Engineer: The site on this DUF4440 domain-containing protein from Ascaridoidea mixes greasy side chains with charges and exposed loop backbone. How does a nanobody cover the hydrophobic parts while satisfying the polar ones?

The target is: MKGIAEIQKLHDDLGALRKAGKYEEALKHCTEDCYFMTPLKSSYSAKEALEVAKNPVVQEYSKADSKVTVDDVKVTGDFAADRGHFVIQKDGEKKGSYLAIWKKDGDSWKLAAICFNFTMEQ

The starting nanobody is: QVQLVESGGGLVQTGDSLRLSCAASGRTSSIFSMGWFRQAPGKERELVAAIFSFDGSTYYADFAKGRFTISRDNAKNMLYLRMSSLKPEDTAVYYCAASRGLLLESGDDDDDYWGQGTQVTVSS

Co-folded model of the target and the binder:
Amino acid sequence: MKGIAEIQKLHDDLGALRKAGKYEEALKHCTEDCYFMTPLKSSYSAKEALEVAKNPVVQEYSKADSKVTVDDVKVTGDFAADRGHFVIQKDGEKKGSYLAIWKKDGDSWKLAAICFNFTMEQ
Amino acid sequence: QVQLVESGGGLVQTGDSLRLSCAASGRTSSIFSMGWFRQAPGKERELVAAIFSFDGSTYYADFAKGRFTISRDNAKNMLYLRMSSLKPEDTAVYYCAASRGLLLESGDDDDDYWGQGTQVTVSS
Repeated sequence: MKGIAEIQKLHDDLGALRKAGKYEEALKHCTEDCYFMTPLKSSYSAKEALEVAKNPVVQEYSKADSKVTVDDVKVTGDFAADRGHFVIQKDGEKKGSYLAIWKKDGDSWKLAAICFNFTMEQ
Repeated sequence: QVQLVESGGGLVQTGDSLRLSCAASGRTSSIFSMGWFRQAPGKERELVAAIFSFDGSTYYADFAKGRFTISRDNAKNMLYLRMSSLKPEDTAVYYCAASRGLLLESGDDDDDYWGQGTQVTVSS
């Protein structure tokens, strides 16, 4: 029953690492085969994730003030399904939602997949 | 397929202004972002500015902030770059670019589209 708080902390920690430019450190919280399905580009694997994170446009989004809120976590075996929403302050308020899959790795969770999109407001 | 055609380049003097244009045609409804890159001889291509279709937000490289303005006319499928206070170091071929995702120059040929470029030369 500690799933939401534990996953929330992981999101907060990853956000702080990315905001500080510590992209290699953030990727240590991902599985080797982590998969990203995002509006940045065609879906990509962990092999490309560092170069994507270092893209100047991505860095501006990473450095912007933001908040990720975990709405629900469902745990089955070694996997957790985590859905939530986010707000980013970049040229006004940008909102979106995500689905993430975490895989247990010892006593902690590593991100195995994430999908997110922006909410189309206007 | 999306096709991009640049125009408006030329020879100008230090301090001048110049406006580049890029006409987009084809399946333009799938474009998520557009922008301008530049490449000087012997140098790596670099992002100058970008604009995103979904909300009109923009990105500018540090050297462009305060001097260059990117804009888009959705009705005409035109992208513009107004360059002011031009310097000799702005001399380069300028490329219009488009992407089906947020990232220009994503590395995926299916996502990225490029114009042929337009030369801008800024003399002392």

Analyst: Every structure and binding outcome here is a computed prediction, with no assay behind it. Numbering is sequential along each chain, not by antibody convention. Substitutions are always in the binder, and each round is compared with the reference, the best design so far.

Engineer: Should alanine in place of Ser33, leucine in place of Met34 and proline in place of Ser106 go forward together?

Analyst: No; they are predicted to undermine binding. The CDR1 residues 33 and 34 have no lasting contact, while Ser106 in CDR3 rests against target Lys41. The variant cannot be placed reliably. Proline restricts the backbone and might distort CDR3, but its effect isn't isolated.

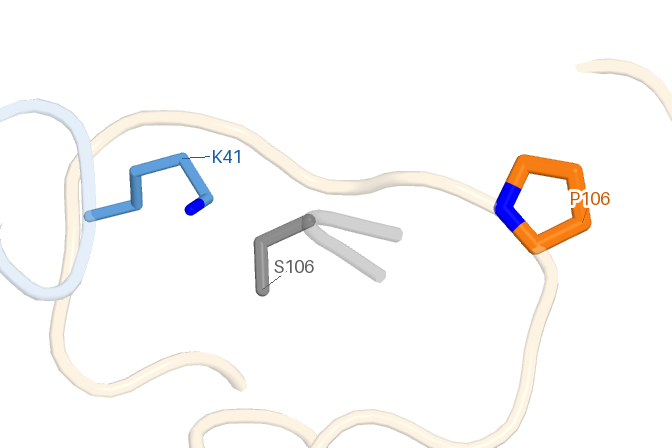
Proline in place of Ser106 by target Lys41, overlaid on the earlier pose, with the old side chain gray, the new orange and the target blue. The close-ups each come from a single predicted structure, whose polar contacts are dashed; some don't hold up in repeat predictions, and the text doesn't count them.

Engineer: Is proline in place of Ser106, with glutamate in place of Asp110, likely to strengthen binding?

Analyst: No, it probably weakens it. Asp110 in CDR3 has no stable contact to lose, yet the pose is again uncertain. Both losses share the proline, which casts suspicion on it.

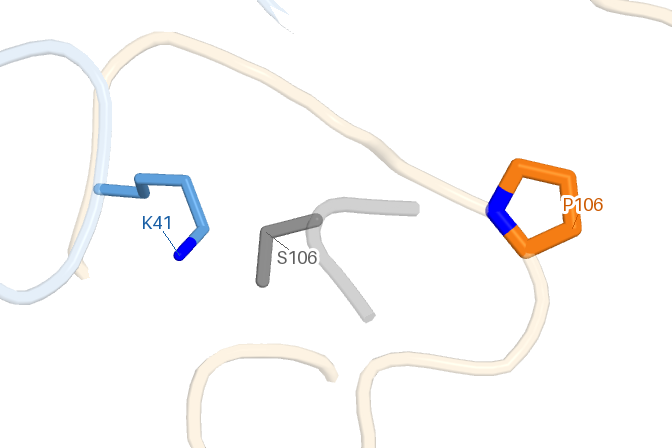
Proline in place of Ser106 by target Lys41, overlaid on the earlier pose.

Engineer: Do tyrosine in place of Ser57 and threonine in place of Leu104 make a weaker binder?

Analyst: Yes, much weaker in the prediction. Ser57 in CDR2 sits against target Asp91, and Leu104 in CDR3 grazes target Asn55. No dependable pose emerges. A ring may crowd the space serine fits, though threonine could also contribute.

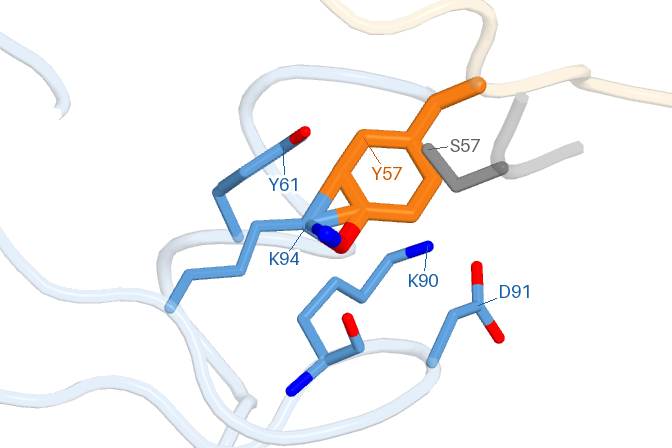
Tyrosine in place of Ser57, with target Tyr61, Lys90, Asp91 and Lys94.

Engineer: Is binding worse or better with only alanine in place of Ser33?

Analyst: Neither; predicted binding is about unchanged, so the reference stays. Neither side chain holds a contact with the target, so removing the hydroxyl appears to cost little.

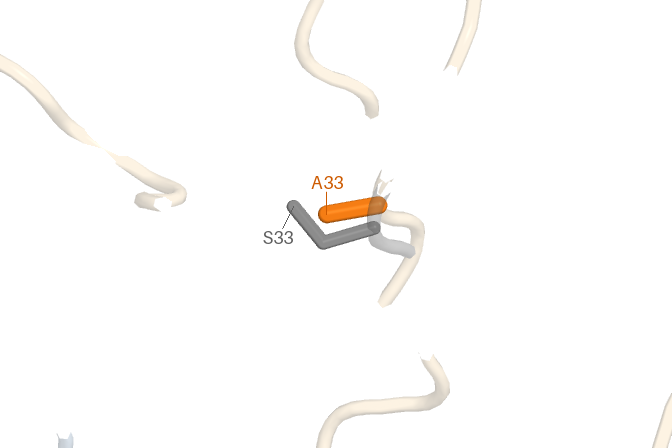
Alanine in place of Ser33, with no target residue near enough to draw.

Engineer: True or false: isoleucine in place of Phe52 and lysine in place of Arg100 change binding very little.

Analyst: True, as modelled, and they aren't kept. Phe52 in CDR2 lies against target Val57, whereas isoleucine just brushes target Tyr61. Position 100 in CDR3 stays positive and without a steady partner. The ring at 52 seems dispensable in this pairing.

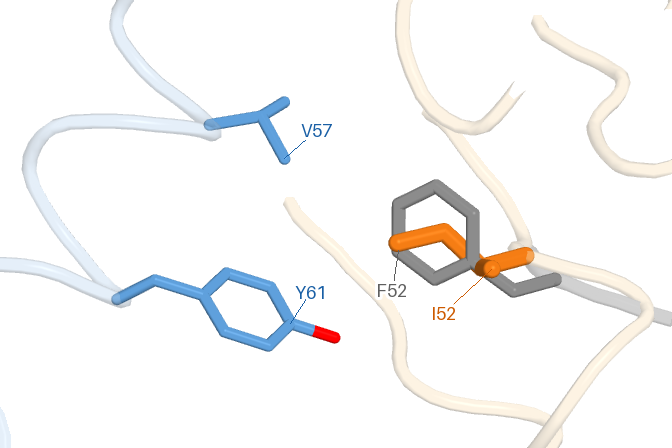
Isoleucine in place of Phe52, with target Val57 and Tyr61.

Engineer: Should we adopt aspartate in place of Ser57, phenylalanine in place of Tyr59 and arginine in place of Ser106?

Analyst: No; predicted binding falls. Tyr59 in CDR2 covers Pro56, Val57 and Glu60 on a target helix, and phenylalanine lacks its hydroxyl. Aspartate could meet like charge at target Asp91, as could arginine at target Lys41. Repulsion is plausible, but the pose is too uncertain to tell.

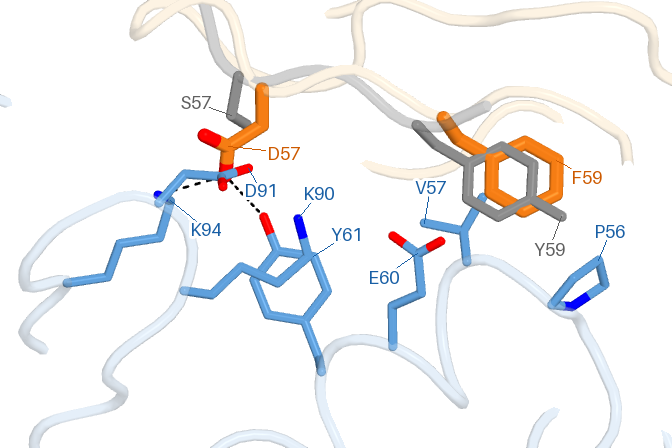
Aspartate in place of Ser57 and phenylalanine in place of Tyr59, with target Pro56, Val57, Glu60 and Asp91.

Engineer: Are phenylalanine in place of Leu103 and glutamine in place of Leu104 likely to strengthen binding?

Analyst: No, they probably weaken it. Leu103 in CDR3 hydrogen-bonds backbone to backbone with target Leu40 and nestles against target Leu40, Asn55 and Val58. The variant has no trustworthy placement. A flat ring may fit less well than branched leucine, although losing Leu104 could matter too.

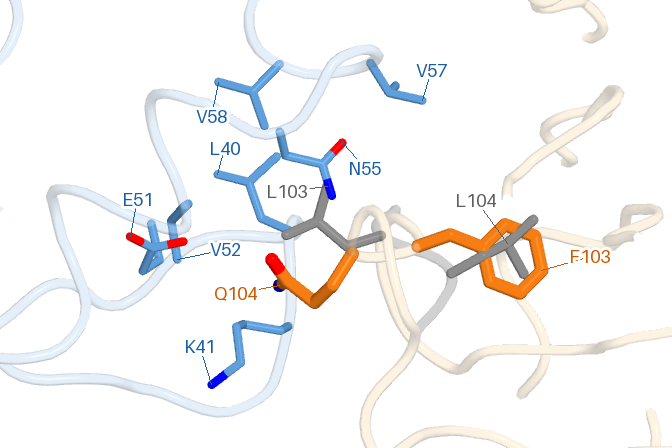
Phenylalanine in place of Leu103 and glutamine in place of Leu104, overlaid on the earlier pose, with target Leu40, Asn55 and Val58.

Engineer: Do glutamine in place of Phe32 and leucine in place of Met34 weaken the binder?

Analyst: Not weaker; it is predicted to be stronger, and becomes the reference. Phe32 in CDR1 only skims target Pro39, and neither new residue keeps a contact. The contacts don't explain the gain, and neither substitution can take sole credit.

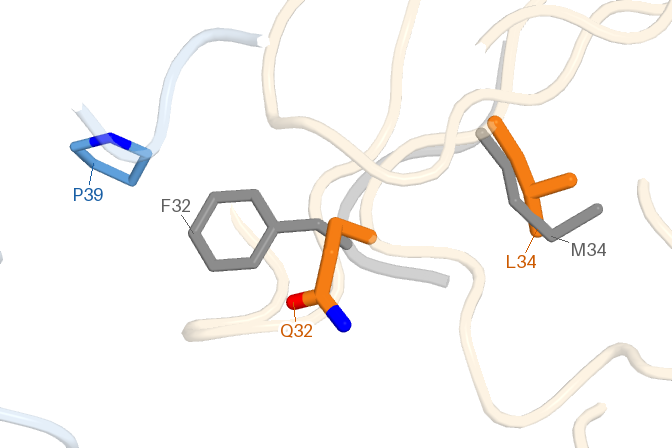
Glutamine in place of Phe32 and leucine in place of Met34, with target Pro39.

Engineer: Is binding worse or better with valine in place of Gly101 and serine in place of Leu103?

Analyst: Far worse, by prediction, with no settled pose. Gly101 in CDR3 lightly touches target Pro39 and Leu40, where valine may lack room. Leu103 now also reaches target Val57, and small, polar serine would leave that greasy patch poorly covered.

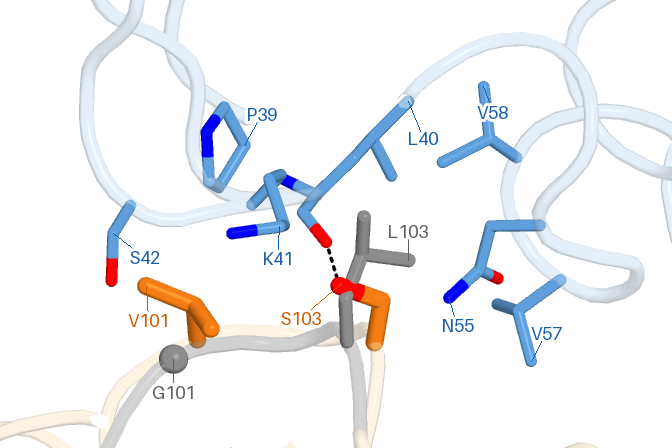
Valine in place of Gly101 and serine in place of Leu103, with target Pro39, Leu40, Val57 and Val58.

Engineer: True or false: aspartate in place of Gly101, tryptophan in place of Leu103 and leucine in place of Asp108 change binding very little.

Analyst: False; computed binding deteriorates sharply, and the pose is unresolved. Aspartate brings charge toward target Pro39 and Leu40, and tryptophan may overfill leucine's space. Asp108 in CDR3, which initially hydrogen-bonds to target Ser42, only grazes it in this reference. The blame can't be divided.

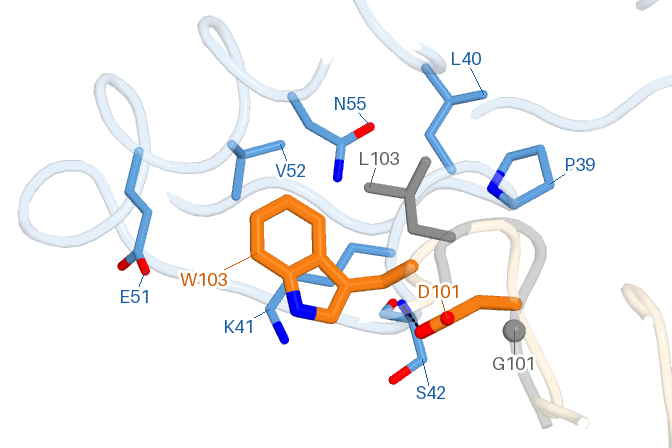
Aspartate in place of Gly101 and tryptophan in place of Leu103, with target Pro39, Leu40, Val52 and Asn55.

Engineer: Should isoleucine in place of Phe54 go forward?

Analyst: No; alone it greatly undermines predicted binding. Phe54 in CDR2 leans on Phe118 in a target strand, and isoleucine gives no convincing pose. Both are hydrophobic, so the ring's reach or flat face probably matters.

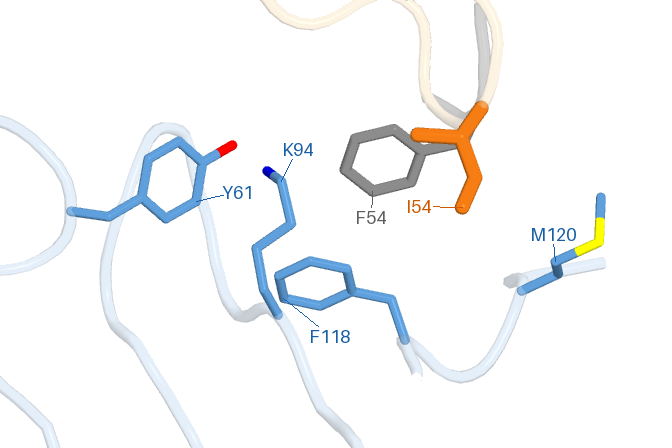
Isoleucine in place of Phe54, with target Tyr61, Lys94, Phe118 and Met120.

Engineer: Is alanine in place of Leu103 likely to strengthen binding?

Analyst: No, it probably weakens it greatly, and the binder's placement becomes doubtful. Alanine could still offer the backbone hydrogen bond, so the loss points to leucine's side chain against target Leu40, Asn55, Val57 and Val58. Larger replacements also lose, albeit in combinations, suggesting a shape-specific fit.

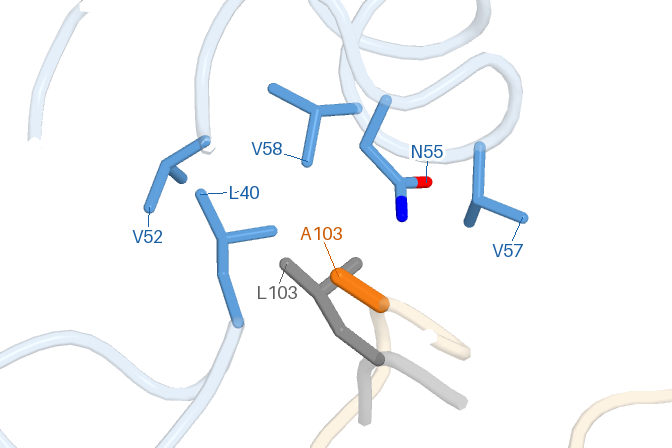
Alanine in place of Leu103, with target Leu40, Val52, Asn55, Val57 and Val58.

Engineer: Do phenylalanine in place of Glu105 and glutamate in place of both Asp108 and Asp110 make a weaker binder?

Analyst: No, a stronger one in the prediction, and the new reference. Glu105 in CDR3 has no steady partner, but phenylalanine settles among target Leu40, Lys41, Val52, Asn55 and Val58. Glu108 lets go of target Ser42, while Glu110 meets it. Binder Asp109 gains a salt bridge to target Lys41, and binder Leu104 a backbone hydrogen bond to target Asn55.

In exchange, binder Leu103 leaves target Asn55, binder Ser106 leaves target Lys41, and binder Asp111 loses its bond to target Ser42's backbone. Binder Asp55 also nears like-charged target Asp91. Burying the ring is a plausible source of the gain, but it isn't tested alone.

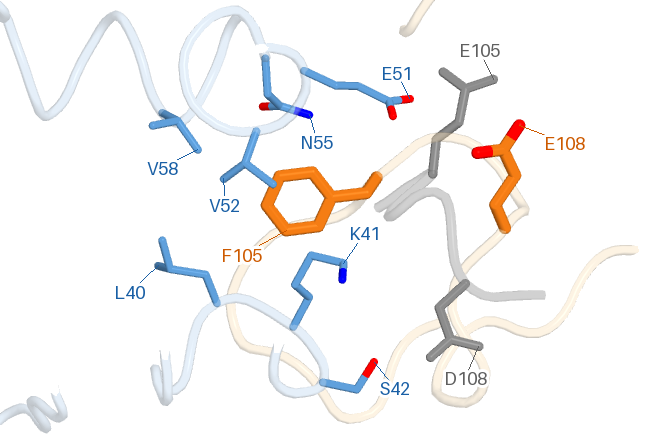
Phenylalanine in place of Glu105 and glutamate in place of Asp108, with target Leu40, Lys41, Ser42, Val52, Asn55 and Val58.

Engineer: Is binding worse or better with leucine in place of Ser57, proline in place of Tyr59 and asparagine in place of Glu110?

Analyst: Much worse, as computed, without a reliable pose. Proline removes the ring covering the target helix and may bend the binder's backbone. Leucine puts grease by target Asp91, and asparagine removes a charge by target Ser42. Any could contribute.

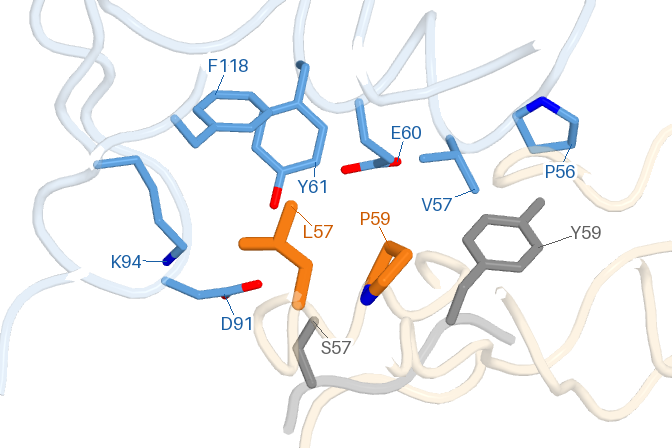
Leucine in place of Ser57 and proline in place of Tyr59, with target Pro56, Val57, Glu60 and Asp91.

Engineer: True or false: glycine in place of Ser57 and tyrosine in place of Leu102 change binding very little.

Analyst: False; predicted binding deteriorates greatly, and the pose shifts. Leu102 in CDR3 touches target Pro39 and Phe118 and hydrogen-bonds to Pro39's backbone. Tyrosine keeps only the side-chain contact with Pro39. Glycine makes glancing contacts with target Tyr61, Asp91 and Lys94. Binder Phe54 trades target Lys94 for Pro39, Leu40 and Tyr61, and binder Leu104 loses its hydrogen bond. Tyrosine may be too bulky, or glycine too flexible.

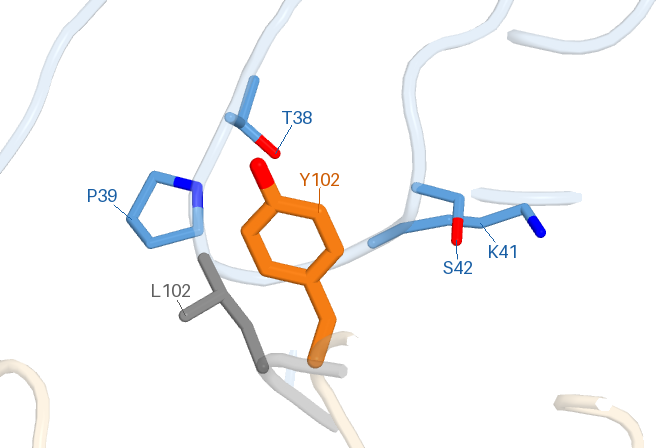
Tyrosine in place of Leu102, with the old binder overlaid on the new pose and target Thr38, Pro39, Lys41 and Ser42.

Engineer: Should alanine in place of Ser33 go into the current reference?

Analyst: Yes; it is predicted to boost binding, and is kept. Neither residue has a steady target contact, so contacts don't explain it. It was neutral earlier, so its effect may depend on the changed neighbours at binder positions 32 and 34.

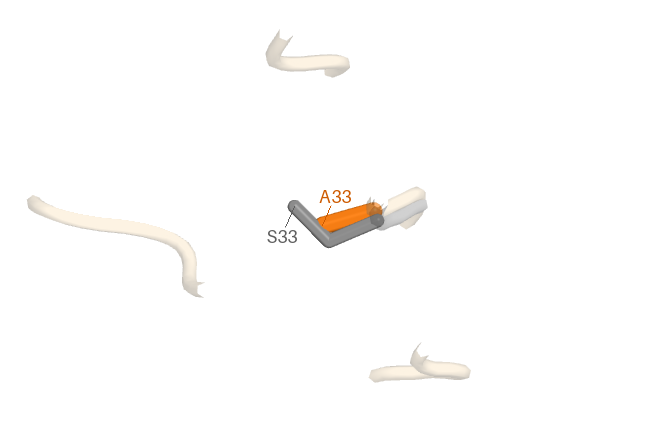
Alanine in place of Ser33, with no target residue within drawing range.

Engineer: Which design is best overall?

Analyst: This one, carrying Gln32, Ala33, Leu34, Phe105, Glu108 and Glu110. Its predicted binding is far better than the start's, with a confidently modelled interface.

Its sequence is: QVQLVESGGGLVQTGDSLRLSCAASGRTSSIQALGWFRQAPGKERELVAAIFSFDGSTYYADFAKGRFTISRDNAKNMLYLRMSSLKPEDTAVYYCAASRGLLLFSGEDEDDYWGQGTQVTVSS

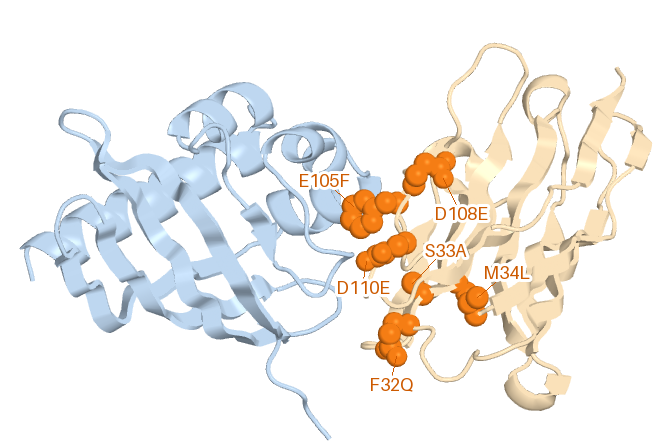
The final complex, with the target pale blue, the binder pale orange and side chains differing from the start as orange spheres.

Engineer: What does this target want from a binder?

Analyst: The predictions favor a hydrophobic CDR3 whose backbone pairs with the target's Pro39–Leu40 loop. That means leucines at binder 102 and 103, with phenylalanine at 105 reaching target Val52 and Val58. Beside them, binder Asp109 pairs with target Lys41 and joins binder Asp111 in hydrogen-bonding to target Ser42.

In CDR2 they favor Phe54 against target Lys94 and Phe118, Asp55 salt-bridged to that lysine, a small serine at 57, and Tyr59 over the target helix. Binder position 52 seems more tolerant, and the CDR1 substitutions appear to help indirectly.

The clearest things to avoid are shrinking binder Leu103 and removing the ring of binder Phe54. Replacing binder Gly101, Leu102, Ser57 or Tyr59, or putting proline at 106, also accompanies predicted losses, though only in combinations.